Client: The target is a bacterial PIN domain-containing protein: MSRYKVLVDSSVWIQYFKKGKLPILDRLIEENLICVNELILTELIPILKKQQHYVAIDSLNSLELIPLKIDWELIREYQFMNLKNGINKVGIPDLMILQQAIEEKMTLYTLDKHFELMNEIYNFELVGKS

The starting binder is an antibody Fv: VH: QVQLVQSGAEVKKPGSSVKVSCKASGGTSDDYDVSWVRQAPGQGLEYLGWIDHYNGETKYNEKFKGRVTITADKSTSTAYMELSSLRSEDTAVYYCARRDYGDYISLSEEEYWGQGTMVTVSS VL: DVVMTQSPLSLPVTLGQPASISCRSSQSLGKSPFKTLVYWFQQRPGQSPRRLIYKVPHRDSGVPDRFSGSGSGTDFTLKISRVEAEDVGVYYCMQSEVDSNTFGQGTKLEIK

In silico complex, binder last:
Amino acid sequence: MSRYKVLVDSSVWIQYFKKGKLPILDRLIEENLICVNELILTELIPILKKQQHYVAIDSLNSLELIPLKIDWELIREYQFMNLKNGINKVGIPDLMILQQAIEEKMTLYTLDKHFELMNEIYNFELVGKS
Amino acid sequence: QVQLVQSGAEVKKPGSSVKVSCKASGGTSDDYDVSWVRQAPGQGLEYLGWIDHYNGETKYNEKFKGRVTITADKSTSTAYMELSSLRSEDTAVYYCARRDYGDYISLSEEEYWGQGTMVTVSS
Amino acid sequence: DVVMTQSPLSLPVTLGQPASISCRSSQSLGKSPFKTLVYWFQQRPGQSPRRLIYKVPHRDSGVPDRFSGSGSGTDFTLKISRVEAEDVGVYYCMQSEVDSNTFGQGTKLEIK
């Protein structure tokens, strides 16, 4: 079952801006099904500004912004569970995205392989695996 | 500075195949695409297809009905375009074009063109 | 397939004067509000094509700032603010948003 909102992380956005041909993302944009958070905007906007992609910045700022509320004890528990299950080198930003995807019951669109590994442990949906 | 050098001119009979090479020298990016474009005498540009050199993904102009195959050899920095079942209307100059993408955080791109390869199809 | 139609097909220009080339697509381009995959190329006599503008309006490295690209939807424009002798050649637009990349038919720029 697909969710009506999809969280699109920086890995997907960078690929999209760089090479431009992600039909799934094009459809999600057309149907107004995507959202972002402050972490994702912070990762993207400085790069876009440096490269003078002002239209892209304006468009990102127009997307639905999902507030990011971090439970640091839960983040530590996620990393412990990851290490216990042989999932190593997951950055804190990815754990923050993981928490939000689980708690808000959002489908995550990502190219980062760590989320494929974590999907075997945690209950959240990935684009292309639902 | 990337320089693209294509293989030499070819004269082919109808029904045969041609394989044009495009060898790159210089450049530091390992994330790039190679496109193939042709130009019949006195005509405009026509797209044939491309290959993502990093992951091997290809995409072709459907007008060629599966006659085009684009490949790459990472070890020699060479891309290839093969056009089969040649017809007289395939007579054209064939160009390779390479689009280099920056590193992970860069959104700039550079594009380089080969010198062109004349392919003449005549009986 | 998307048809890209250029106007004019022949463009005589006085040296030092501006030039403008139009390109119209048979369907609206820019499904994404984040980018427009429209490009402009120059082919000087006897030479390979050279990209001038990528993902309108971005200018390629080494392209003089007298060249600019603009447009959205179905209508795209390449402008040259002051034509120089070296600008003689054929100019092509291209779209890359729909599966089969397609070029316009070309505009021949000449000094009169």

How does it sit?

Consultant: Every structure and outcome here is computed, not measured. Numbering runs sequentially along each chain, with HC and LC marking the binder's heavy and light chains.

LC Phe34 lies among target helix residues including Trp13, Tyr16, Phe17, Ile29 and Leu60. HC Leu107 rests against target Phe17, Leu48 and His53. HC Asp31 forms salt bridges with target Lys18 and Lys19, and HC Asp52 also pairs with that Lys19. Each candidate is compared with the template, the best design so far.

Client: What does LC p.Lys35Ile do in CDR-L1?

Consultant: It ranks far higher and becomes the template. The lysine lies against target Tyr16 and Gly20, while isoleucine keeps only Tyr16, and LC Leu37 gains target Lys21. A compact nonpolar side chain probably suits the aromatic ring better than a long charged one.

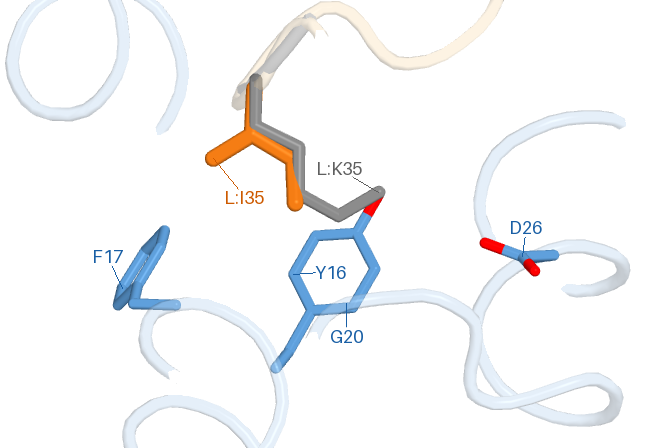
LC p.Lys35Ile, old side chain gray and new orange, with target Tyr16, Phe17 and Gly20 in blue. Each close-up shows one of several predicted models, with close polar atoms joined by dashes; the text counts only contacts that most of the models share.

Client: And HC p.Asp31Thr and p.Tyr101Ile with LC p.Ser96Met?

Consultant: That candidate ranks far lower. In the template, both HC residues engage target Lys18 and Lys19, and LC Ser96 makes a backbone hydrogen bond to target Lys21. The candidate cannot be placed reliably, so lost salt bridges are only a possible cause.

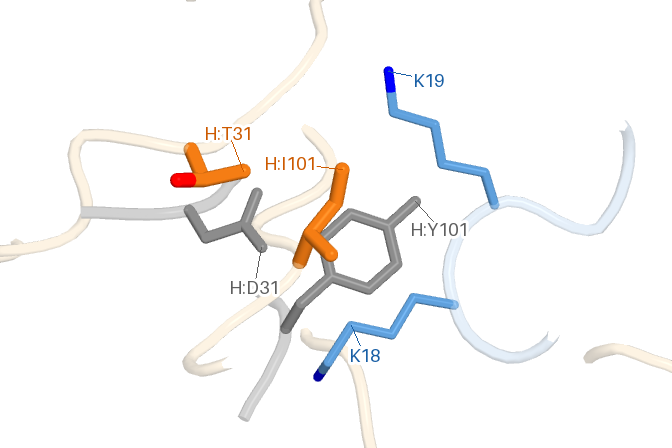
HC p.Tyr101Ile and p.Asp31Thr with target Lys18 and Lys19.

Client: How about HC p.Tyr104Trp in CDR-H3 with LC p.His58Trp in CDR-L2?

Consultant: The rank is about unchanged. HC Trp104 reaches beyond target Ile14 to Phe17, Leu44, Ile47 and Leu48, but HC Leu107 loses the latter two, so one contact may simply replace another. LC Trp58 keeps target His53.

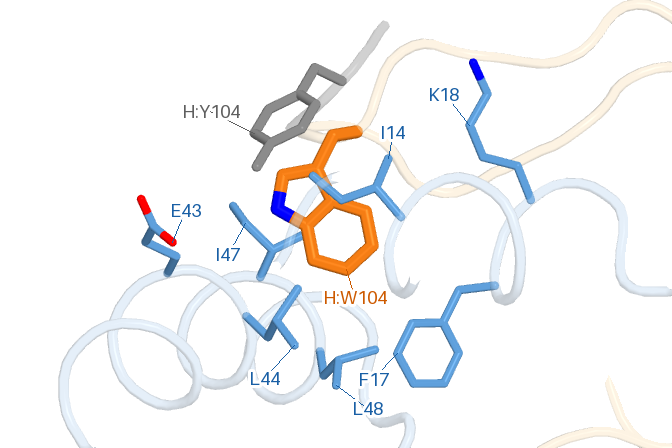
HC p.Tyr104Trp with target Ile14, Phe17, Leu44, Ile47 and Leu48.

Client: What about HC p.Tyr104Gln with LC p.His58Phe?

Consultant: This pair ranks higher, and both mutations join the template. HC Gln104 only grazes target Ile14, LC Phe58 stays against target His53, and HC Leu107 gains a backbone hydrogen bond to target Gln51. A ring at HC 104 seems dispensable, though neither mutation can be credited alone.

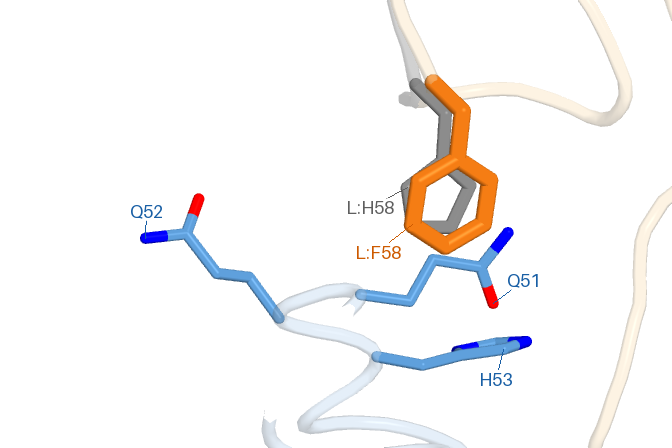
LC p.His58Phe with target Gln51, Gln52 and His53.

Client: How does HC p.Leu107Tyr with LC p.Ser32Phe fare?

Consultant: It ranks far lower. HC Tyr107 still touches target Phe17 but loses the backbone bond to Gln51. LC Phe32 gives up serine's hydrogen bond to target Tyr16 and leans on Trp13 and Ile29, while LC Phe34 loses target Trp13 and Tyr16. The two phenylalanines may compete for one surface.

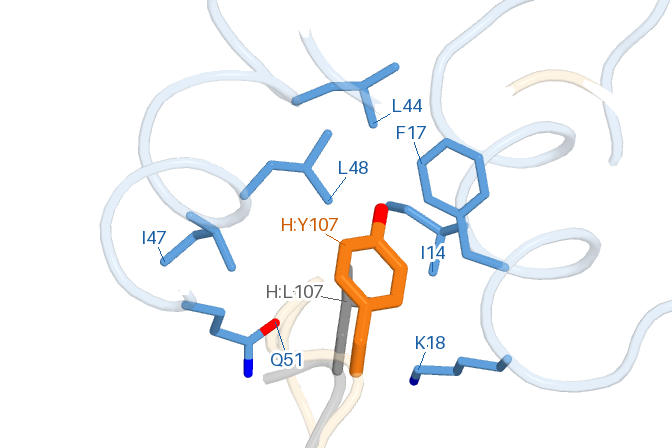
HC p.Leu107Tyr with target Phe17, Ile47, Leu48 and Gln51.

Client: And LC p.Ile35Thr?

Consultant: Far lower than the template. Isoleucine there rests on target Tyr16 and Phe17, which threonine hardly reaches. Both side chains are beta-branched, so the likely cost is trading nonpolar surface for a hydroxyl beside those rings.

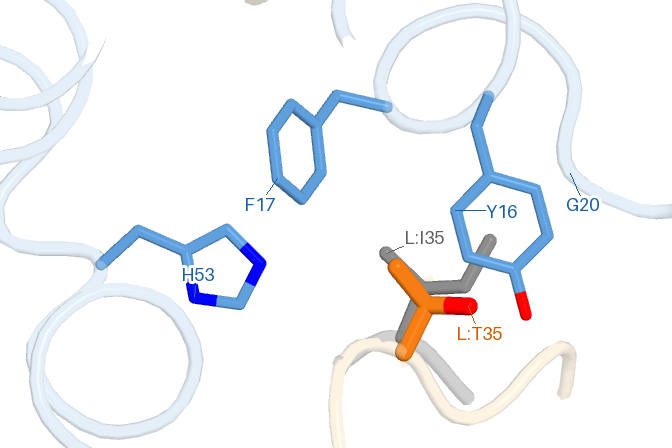
LC p.Ile35Thr with target Tyr16, Phe17 and His53.

Client: What happens with HC p.Asp103Arg and p.Glu109Leu in CDR-H3?

Consultant: Together they rank lower. Both positions only brush the target around Lys18, before and after, yet HC Asp31 loses its salt bridge to that lysine. Removing two acids and adding an arginine plausibly makes the loop a poorer neighbour for a positive patch.

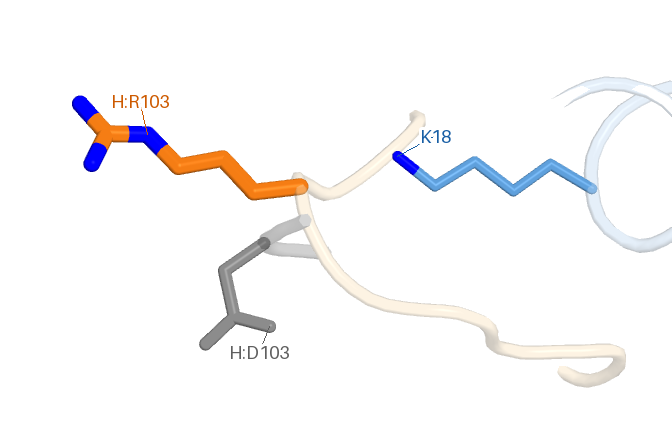
HC p.Asp103Arg with target Lys18.

Client: And HC p.Ser108Gln with LC p.Ser32Phe and p.Phe34Val?

Consultant: The combination ranks far lower. LC Val34 touches only target Val55, in place of phenylalanine's broad hydrophobic patch, and the binder shifts. LC Phe32 again forfeits the bond to target Tyr16, while HC 108 stays marginal. I suspect the LC mutations, but neither is isolated.

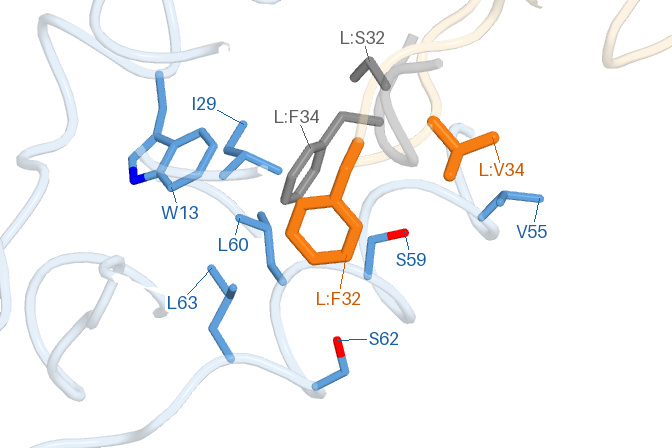
LC p.Phe34Val and p.Ser32Phe with target Trp13, Ile29, Val55 and Ser59.

Client: What does HC p.Tyr101Phe do?

Consultant: It ranks about level, so the template stays. The ring keeps target Lys19 and loses Lys18, and the tyrosine hydroxyl appears to add little.

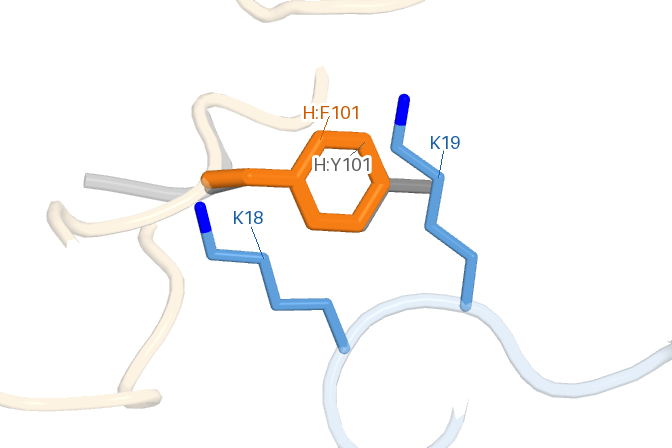
HC p.Tyr101Phe with target Lys18 and Lys19.

Client: And LC p.Ile35Val?

Consultant: The rank hardly moves, and isoleucine stays. Valine holds target Tyr16, though not Phe17. Since valine is nearly threonine's shape, polarity rather than size probably explains the threonine result.

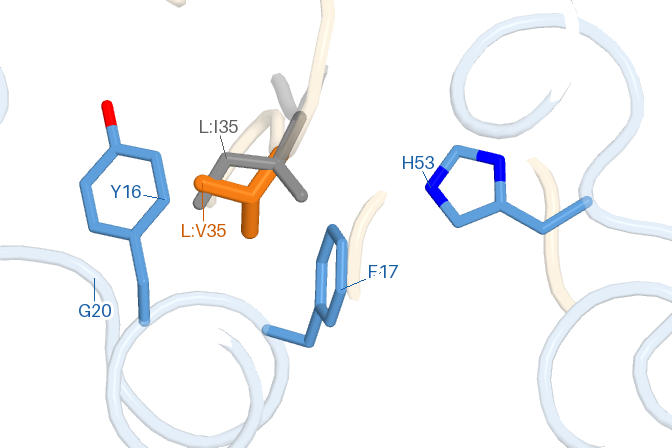
LC p.Ile35Val with target Tyr16 and Phe17.

Client: How about LC p.Phe34Ser, p.Leu37Ile and p.Ser96Tyr?

Consultant: This candidate ranks far lower. It removes the ring that fills the hydrophobic patch and alters two residues touching target Lys21. No dependable arrangement emerges, so the new contacts are unknown.

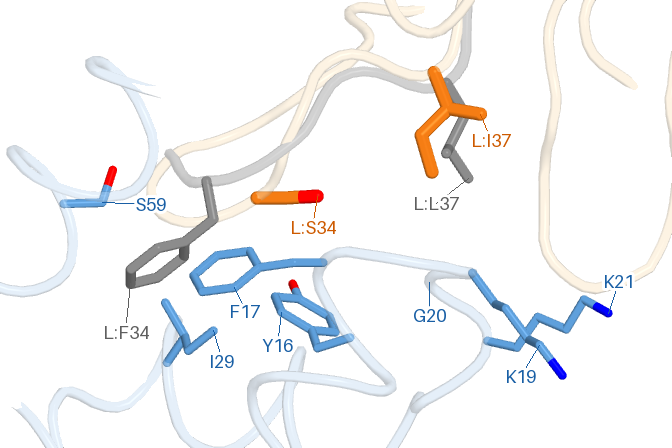
LC p.Phe34Ser and p.Leu37Ile with target Tyr16, Phe17, Lys21 and Ile29.

Client: What about HC p.Asp33Ile, p.Tyr101Phe and p.Ile105Asp?

Consultant: They rank higher, and all three enter the template. In CDR-H1, HC Asp33 has no stable target contact, whereas isoleucine lies against target Lys19, probably along its hydrocarbon stem. HC Phe101 touches target Lys18 and Lys19. HC Asp105 skims target Ile47, as isoleucine does, and now Lys50 too. Since the phenylalanine is neutral alone, the gain likely involves one or both of the others.

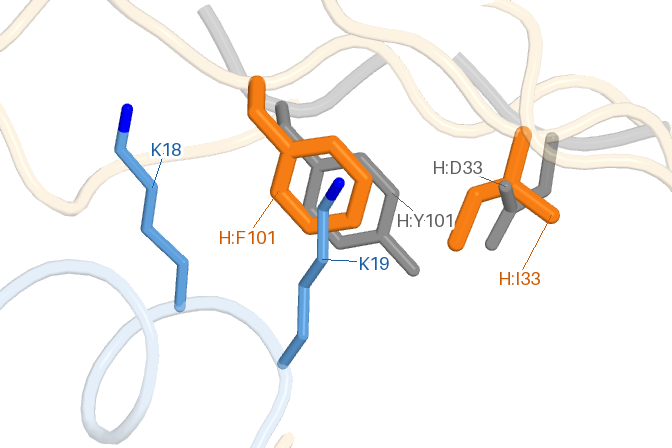
HC p.Tyr101Phe and p.Asp33Ile with target Lys18 and Lys19.

Client: And HC p.Ile33Tyr?

Consultant: It roughly ties with the template and is not kept. Tyrosine also rests on target Lys19. HC Leu107 gains target Lys18, but HC Asp31 and Asp52 each lose a salt bridge, so the effects may cancel.

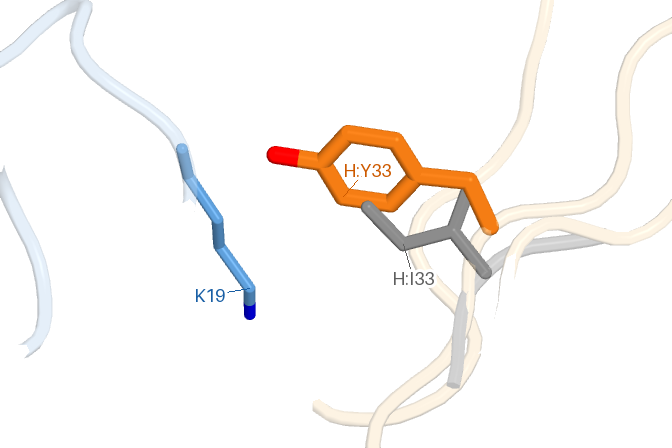
HC p.Ile33Tyr with target Lys19.

Client: How does LC p.Phe34Gln with p.Phe58Leu compare?

Consultant: It ranks far lower. LC Gln34 hydrogen-bonds to target Tyr16 but leaves the rest of the patch, and LC Leu58 keeps target His53 while losing Gln51. A polar bond probably cannot replace a buried ring, although either mutation may contribute.

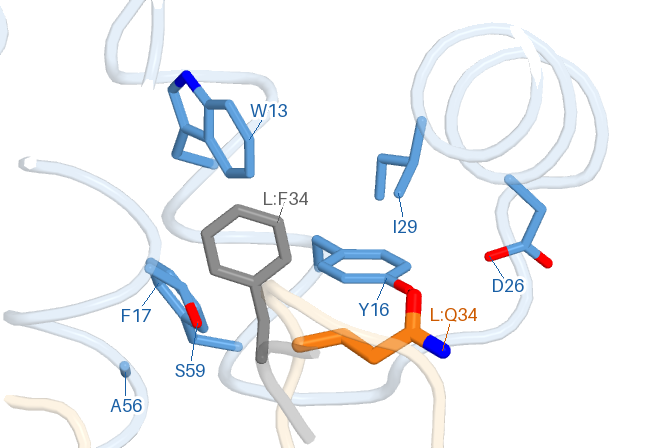
LC p.Phe34Gln with target Trp13, Tyr16, Phe17 and Ile29.

Client: Which design comes out on top?

Consultant: The one carrying HC p.Asp33Ile, p.Tyr101Phe, p.Tyr104Gln and p.Ile105Asp with LC p.Lys35Ile and p.His58Phe. It ranks far higher than the start, and its interface is predicted with confidence.

Its sequence is: VH: QVQLVQSGAEVKKPGSSVKVSCKASGGTSDDYIVSWVRQAPGQGLEYLGWIDHYNGETKYNEKFKGRVTITADKSTSTAYMELSSLRSEDTAVYYCARRDFGDQDSLSEEEYWGQGTMVTVSS VL: DVVMTQSPLSLPVTLGQPASISCRSSQSLGKSPFITLVYWFQQRPGQSPRRLIYKVPFRDSGVPDRFSGSGSGTDFTLKISRVEAEDVGVYYCMQSEVDSNTFGQGTKLEIK

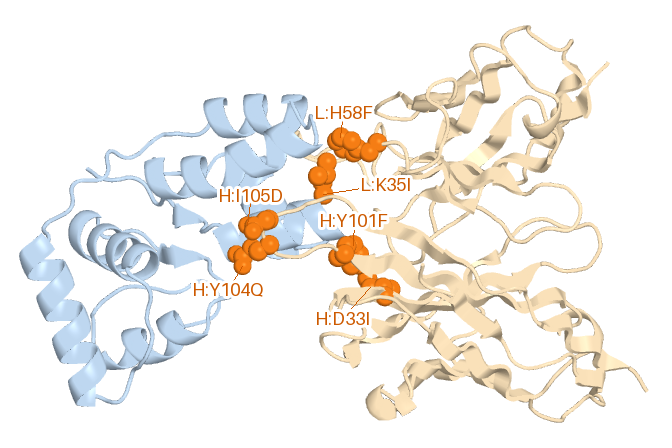
The whole final complex, target pale blue and binder pale orange, with side chains that differ from the start as orange spheres.

Client: So what does this target want from a binder?

Consultant: The predictions favor phenylalanine at LC 34, in the patch around target Trp13, Tyr16, Phe17 and Ile29, with a small hydrogen-bonding serine at LC 32. They also favor leucine at HC 107 against target Phe17 and Ile47, and phenylalanine at LC 58 by target His53. All of these rest on combined mutations. The cleanest evidence is at LC 35, where nonpolar isoleucine or valine does best.

Around target Lys18 and Lys19, they favor acids at HC 31 and 52 for the charges, with hydrophobic or aromatic side chains at HC 33 and 101 alongside. They argue against lysine or threonine at LC 35, a small or polar residue at LC 34, a bulky ring at LC 32, and stripping negative charge from near those target lysines.